Substitutions in a minibinder against a Streptomyces PRC-barrel protein

The target is a PRC-barrel domain-containing protein from Streptomyces.

Target sequence: MSDGQSPWVGDLVHDEDTRRRGIVTDVRGGAVWVLRPEWGQGQWASRRPDRLTLIMLREDLRDQV

Starting minibinder sequence: MSEEERLVLKLLEESKRNVEKFLKSKNGKVGFFQVKYVISKDKKLLERVAKEFVKELEKYVKSKYKITADIIATVHERKGEYELNPSVWLYKNN

Predicted structure:
Amino acid sequence: MSDGQSPWVGDLVHDEDTRRRGIVTDVRGGAVWVLRPEWGQGQWASRRPDRLTLIMLREDLRDQV
Amino acid sequence: MSEEERLVLKLLEESKRNVEKFLKSKNGKVGFFQVKYVISKDKKLLERVAKEFVKELEKYVKSKYKITADIIATVHERKGEYELNPSVWLYKNN
């Protein structure tokens, strides 16, 4: 069950490596997490899902809008 | 109606409600919302749904409100099934 600890598409995370929060928009090949800021422009990627700290599950984000 | 059409309409209905909420809010030039994900064993069905959903939502917000939507609607495998979990960013005056 340890593989279920990584963030998934739709989750809001804090990327400890870049000190930015982002929405996971894609998980490529189980190896690259594509992230995008809530407030619009740009995207970046992380290869270290253990450095992505969950801020909010996608289910909980939907309730905020 | 086909399963594809039913799913597209479901995603569009929820999205249109969220667009209305954004437009009524007094905050921000940028809005964000997520649409409830859809699960299916049929990957190609979800891929067709995603394409049509993106096309229709972009057209809707641009034509009706003259705003831009940037939509991420990829299909992913998880727990032996496929998911479509759209995320939408809305931009005023673009």

All structures and effects on binding described here are computed predictions, not measurements.

The first candidate, V35A/E83K, alters binder V35, which grazes target R62, and binder E83, which hydrogen-bonds to target W8 and forms a salt bridge with target R58. With these substitutions, the binder is predicted to bind far less strongly than the starting design, which remains the baseline. No reliable pose emerges, possibly because lysine puts a positive charge beside target R58.

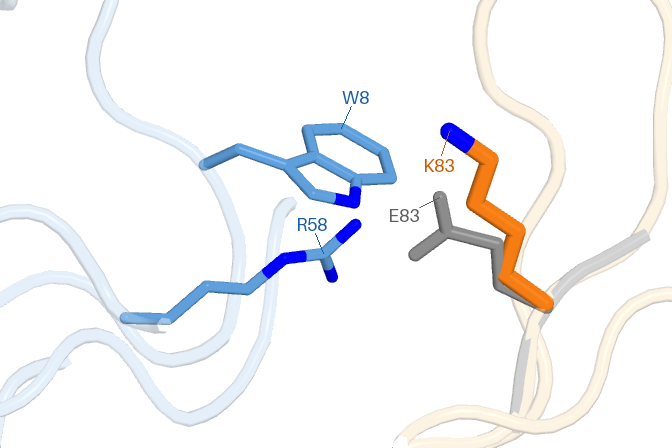
E83K overlaid on the baseline pose near target W8 and R58, with the old side chain gray, the new one orange and target residues blue. Here and below, any dashes link polar atoms that lie close in one sampled model; the text counts only contacts that most of the models share.

E83Y/W89L changes the same glutamate and binder W89, a strand residue that rests on target I23 and R36 and hydrogen-bonds to the target backbone at P37 and E38. This form is predicted to perform much worse than the baseline. Its placement is uncertain, but tyrosine lacks the glutamate's charge and leucine lacks the indole's hydrogen-bond donor.

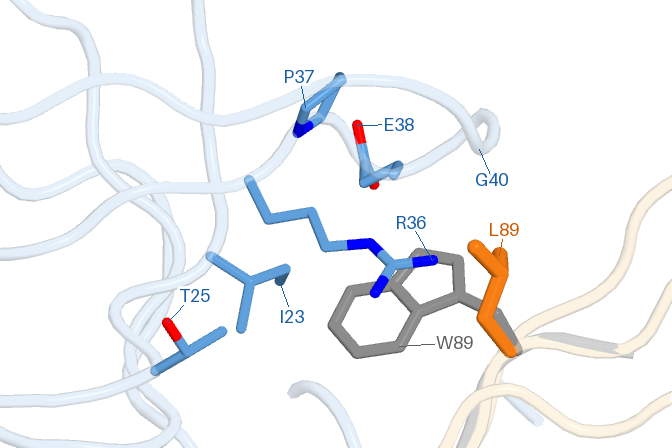
W89L overlaid on the baseline pose near target I23, R36, P37 and E38.

E77K/R78E reverses two charges on a binder strand, where E77 grazes target W8 and R78 lies against it, close to target R58. Compared with the baseline, the pair produces looser predicted binding. Removing a like-charge pairing might seem helpful, and without a dependable pose the loss is unexplained.

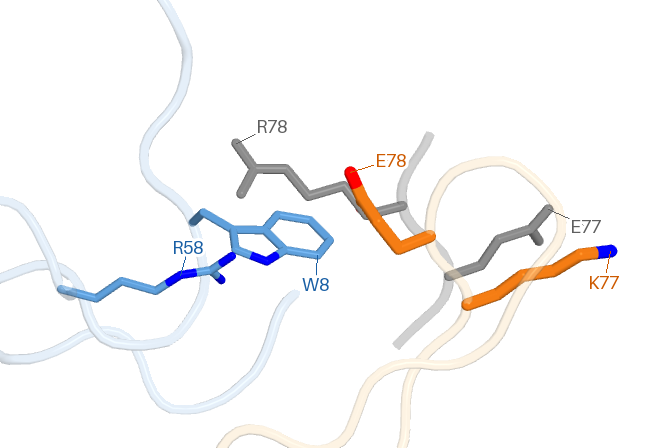
R78E and E77K with target W8 and R58.

Q34L/I72Y/E83S replaces binder E83 along with I72, which contacts target T25, and Q34, which touches target G10 and L61 and hydrogen-bonds to the G10 backbone. Incorporating these substitutions is expected to reduce affinity. The complex is not reliably placed, though lost polar contacts or added bulk at binder position 72 could contribute.

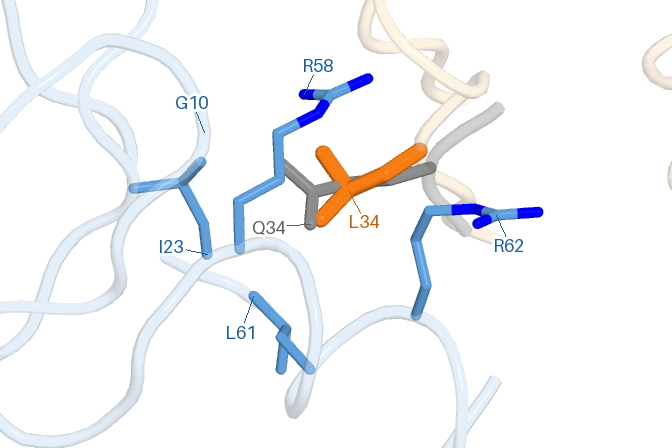
Q34L with target G10, R58, L61 and R62.

H76F/W89Y changes binder W89 and H76, a strand residue that lies against target W8, V9 and D26 and hydrogen-bonds to the aspartate. With this pair, the modelled association deteriorates. No trustworthy pose results, but both replacements are aromatic, suggesting that a ring alone is insufficient at one or both sites.

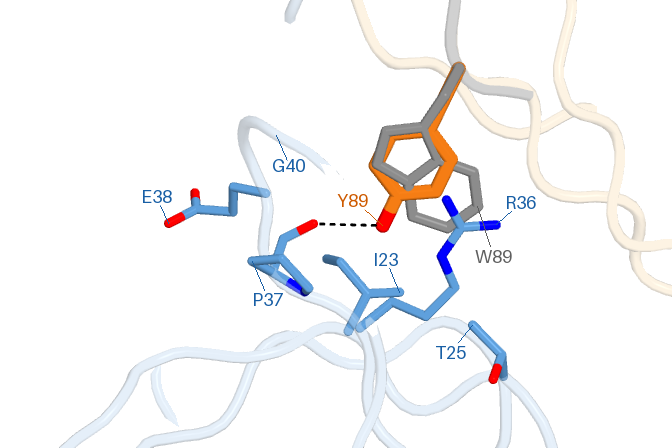
W89Y with target I23, R36, P37 and E38.

Q34V/K36Q alters binder Q34, on the strand facing target G10 and L61, and binder K36, a loop residue against target R62. Predicted affinity is greatly improved, and this candidate becomes the baseline. Binder V34 now packs against R58, L61 and R62 of the target helix, which Q36 only skims. The binder's V35 backbone gains a hydrogen bond to target R58, while its E83 salt bridge disappears. Compact, strand-favoring valine may fit the helix better, and removing lysine may ease repulsion from the target arginines, but the two effects cannot be separated.

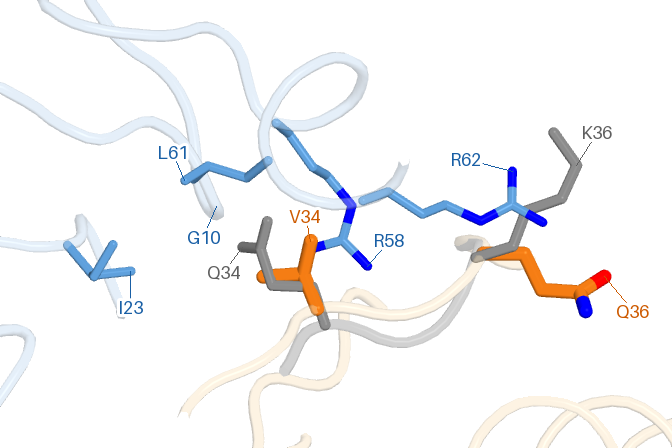
Q34V and K36Q with target G10, R58, L61 and R62.

V34A/Q36H revisits those binder positions, one packed against the target helix and the other skimming it. So edited, the binder is expected to bind far less strongly. Binder H36 hydrogen-bonds to target R62, but A34 loses target R58 and L61, and the binder's E14 salt bridge and V35 backbone bond vanish. Alanine may be too small to support this patch.

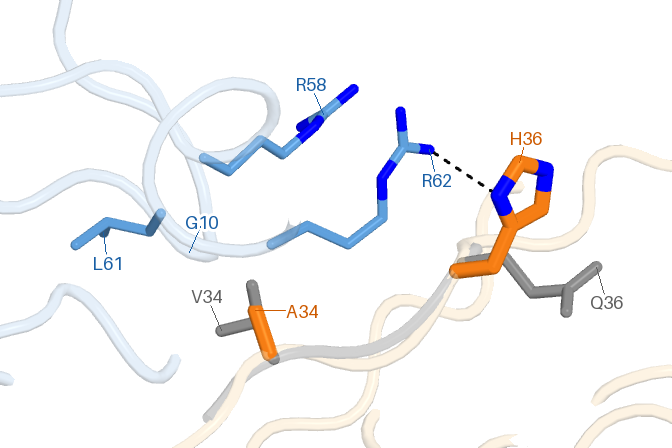
V34A and Q36H with target R58, L61 and R62.

F32M/E77M/N85V changes binder F32, which rests on target I23, E77, which brushes target W8, and N85, which contacts target V9 and R58. In the predictions, this form performs much worse than the baseline. The new side chains keep the same partners, yet binder V34 loses target R58 and R62, so the cost may be indirect.

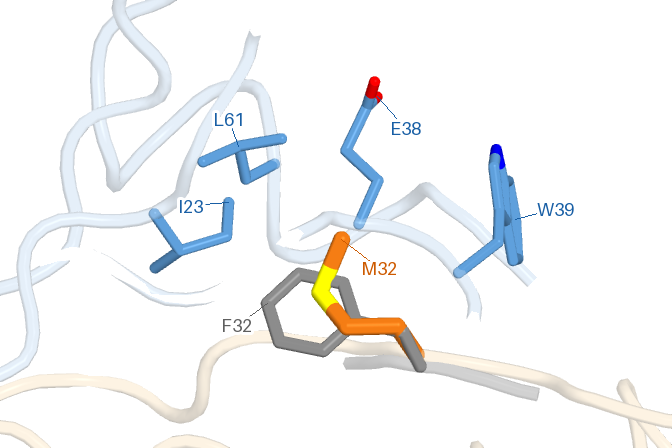
F32M with target I23, E38, W39 and L61.

V34A/D70Q alters the binder's helix-facing valine and its strand residue D70, which forms a salt bridge with target R36. Relative to the baseline, it produces far looser predicted binding. No dependable pose is found, and reduced packing and the missing charge are both plausible causes.

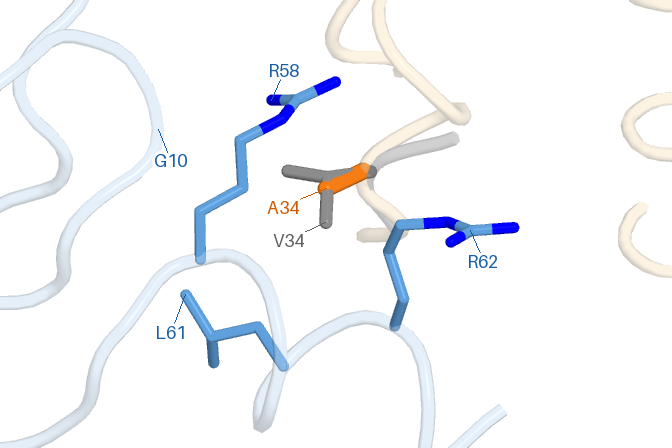
V34A with target G10, R58, L61 and R62.

E14Y/R78L replaces binder E14, a helix residue salt-bridged to target R62, and binder R78, which lies on target W8. Incorporating the pair sharply reduces computed affinity. The geometry is uncertain, but tyrosine cannot preserve the salt bridge, which may account for part of the loss.

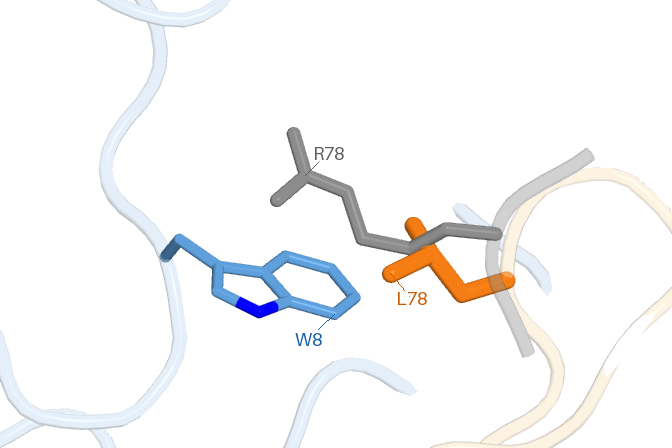
R78L with target W8.

E14R/E77K makes two binder glutamates positive, one paired with target R62 and the other brushing target W8. With these substitutions, the predicted association deteriorates markedly. Binder R14 finds a salt bridge with target D63 but sits near the like charge of target R62, while binder K77 stays peripheral. Repulsion may outweigh the new pairing.

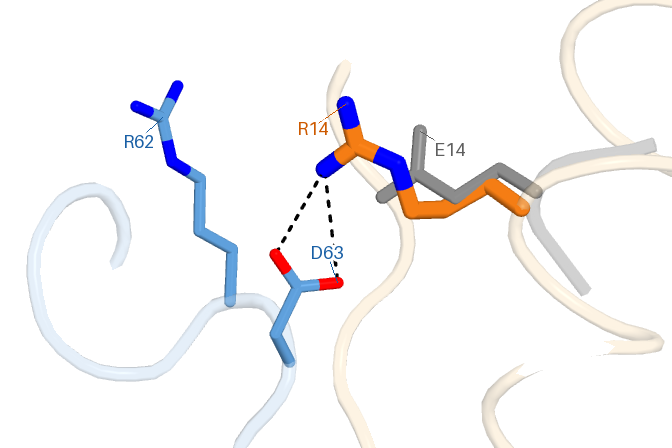
E14R with target R62 and D63.

T74L/R78I changes binder T74, a loop residue hydrogen-bonded to the target T25 backbone, and binder R78 on target W8. Predicted affinity is greatly diminished versus the baseline. Binder L74 meets target D26, and I78 hardly reaches target W8. Trading a hydrogen bond for a nonpolar group beside an acidic residue is probably unfavorable.

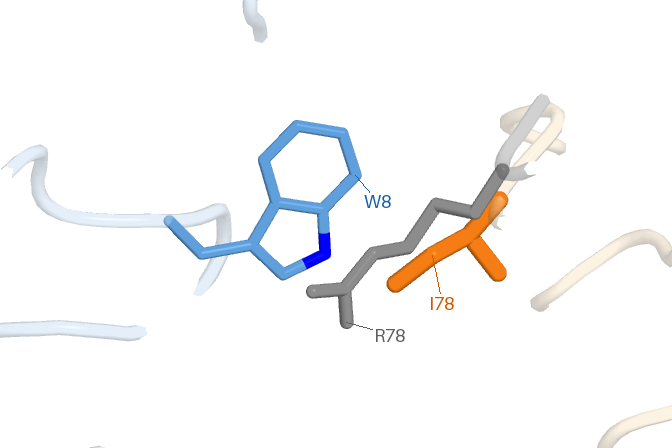
R78I with target W8.

Q36E/R78Y again replaces the binder arginine on target W8, together with binder Q36, which skims target R58 and R62. If edited this way, the binder is predicted to bind much less strongly. Binder E36 gains a salt bridge with target R62, and Y78 retains target W8. However, hydrogen bonds from binder V35 to target R58 and binder H76 to target D26 are lost, perhaps outweighing that gain.

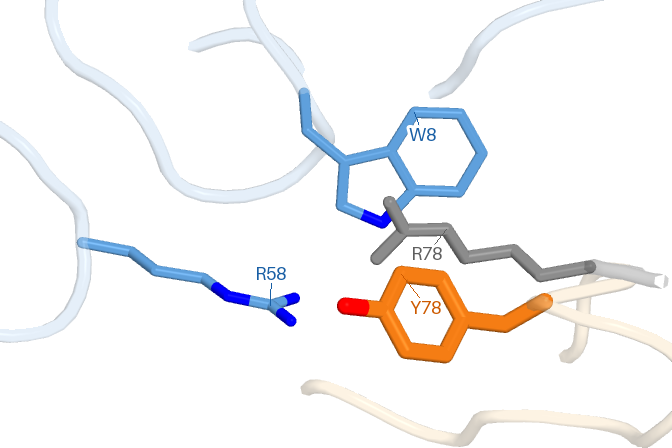
R78Y with target W8 and R58.

V34Y/Q36E/R78Y combines that pair with a substitution of binder V34, which sits against the target helix. This form is expected to perform far worse than the baseline. Unlike the preceding candidate, it has no reliable pose, suggesting that tyrosine is too bulky at position 34.

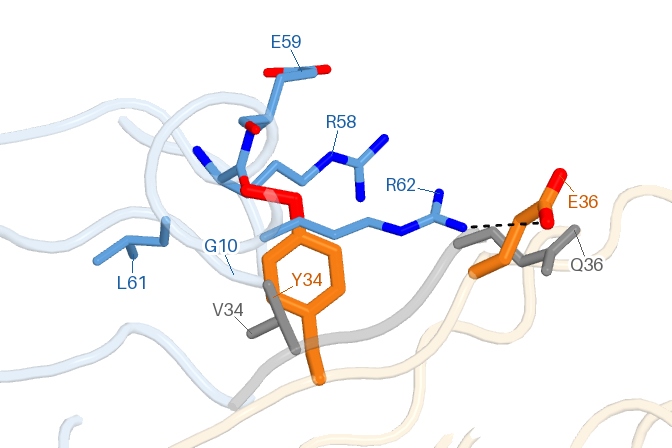
V34Y and Q36E with target R58, E59, L61 and R62.

V30Y/I67L/S87L alters binder V30, a loop residue on target W39, I67, which has no stable target contact, and S87, which brushes target I23. Together they produce tighter predicted binding and are carried into the baseline. Binder Y30 lies against target E38 and W39 and hydrogen-bonds to the glutamate, while binder L87 contacts target G10 and T25. L67 still has no stable partner. The larger side chains at 30 and 87 plausibly extend the interface, though neither is tested alone. The salt bridge from binder E83 to target R58 also returns, while the V35 backbone bond is lost.

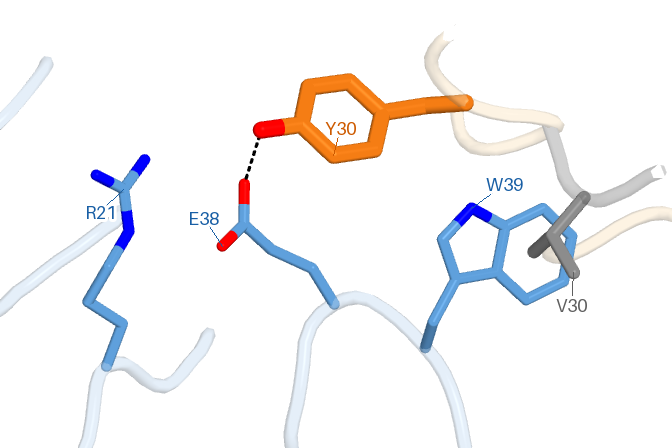
V30Y near target R21, E38 and W39, with the previous binder overlaid on the new pose.

G31M/W89Q changes binder G31, which grazes target W39, and binder W89, which spans target I23 and R36 to E38. Incorporating both is predicted to reduce affinity substantially. Binder M31 makes no lasting contact, and Q89 only skims target R36 to G40. Loss of the broad indole surface is a likely contributor.

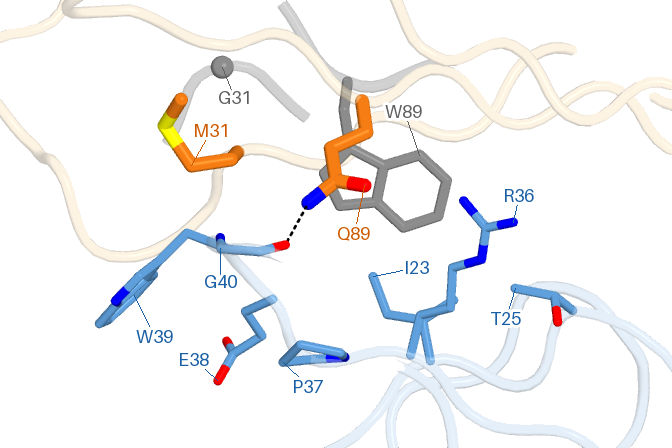
W89Q and G31M with target I23, R36, P37, E38 and W39.

E83H/N85F replaces binder E83, bonded to target W8 and R58, and binder N85, now hydrogen-bonded to that same arginine. With this pair, the computed association deteriorates sharply. Binder H83 disengages, while F85 lies against target G10 and R58. The new packing apparently cannot replace the arginine's polar partners.

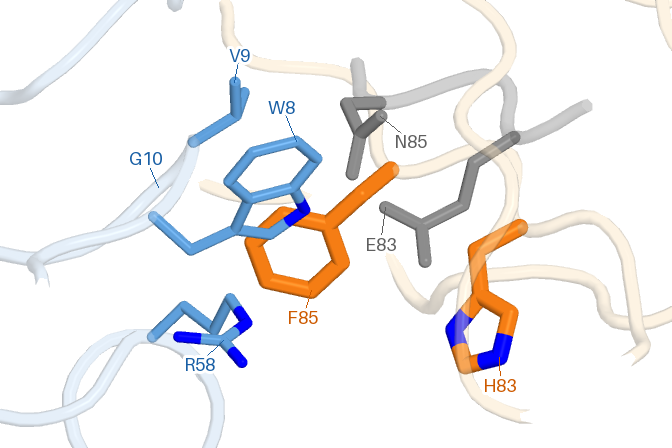
N85F and E83H with target W8, V9, G10 and R58.

V35Y/H76R/R78I changes binder V35, which grazes target R62, H76, which contacts target W8, V9 and D26, and R78, also on target W8. Predicted affinity falls far below the baseline. Binder R76 forms a salt bridge with target D26 and a hydrogen bond to the target T25 backbone, I78 contacts target M1 and W8, and Y35 stays marginal. Binder W89 loses its bond to target E38, but the contacts do not readily explain so large a drop.

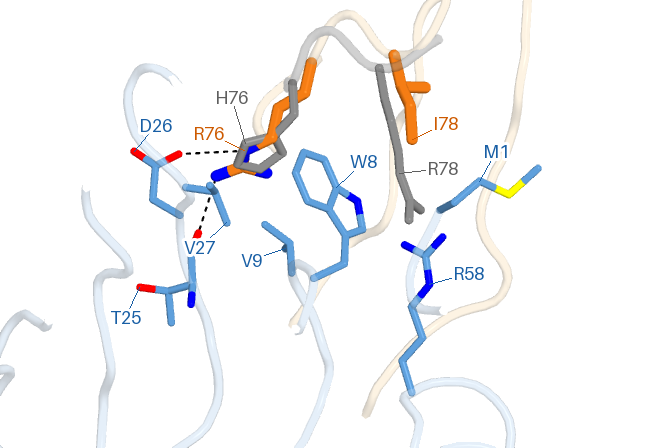
H76R and R78I with target M1, W8, V9, T25 and D26.

K10E/F22M alters two residues of the binder's first helix, neither in stable contact with the target. So edited, the binder is predicted to bind more strongly, and the candidate becomes the baseline. Neither new residue engages the target consistently, so direct contacts do not explain the gain.

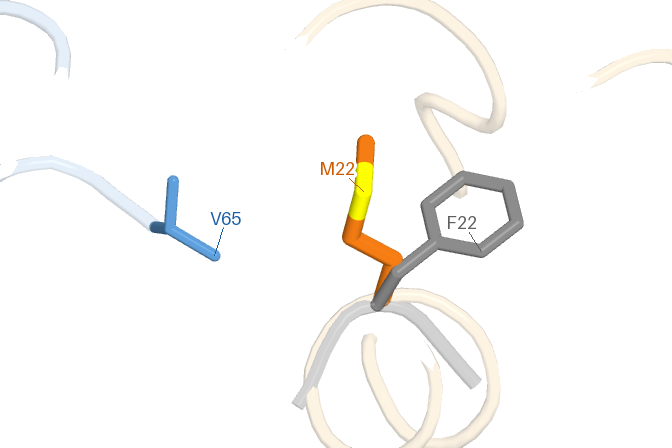
F22M with target V65.

The best design overall carries K10E/F22M/V30Y/Q34V/K36Q/I67L/S87L. Its interface is confidently modelled, and its predicted binding is far better than that of the starting design.

Final sequence: MSEEERLVLELLEESKRNVEKMLKSKNGKYGFFVVQYVISKDKKLLERVAKEFVKELEKYVKSKYKLTADIIATVHERKGEYELNPLVWLYKNN

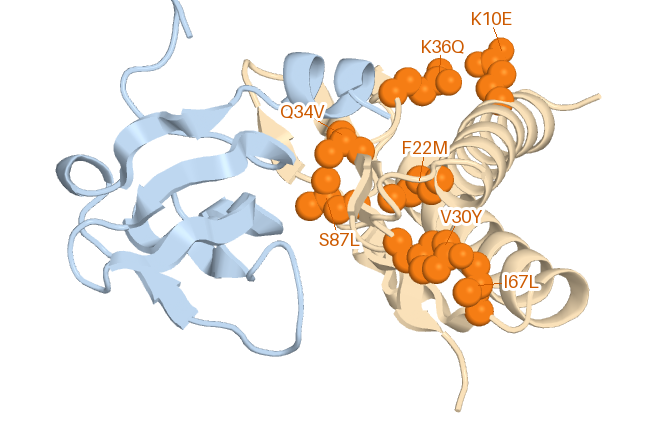
The final complex, with the target pale blue, the binder pale orange and side chains that differ from the start as orange spheres.

At the target helix, the predictions favor a compact hydrophobic valine at binder position 34 against target L61, a neutral glutamine at 36, and glutamates at 14 and 83 facing target R62 and R58. Across the target strands, they favor binder F32 and W89 on target I23, aliphatic I72 and L87 on target T25, and acidic D70 opposite target R36, with the tryptophan also bonding to the adjoining target backbone. Binder H76 and R78 cover target W8, and the histidine hydrogen-bonds to target D26. Binder Y30 accompanies a gain, although K29 supplies the contact with target W39 in the final model.

Because substitutions come in groups, these preferences remain inferences. The predictions argue against shrinking or greatly enlarging binder V34, removing the acidic partners of the target arginines, or replacing binder H76, R78 or W89. They also caution against trusting a new salt bridge that comes at the expense of existing packing and hydrogen bonds.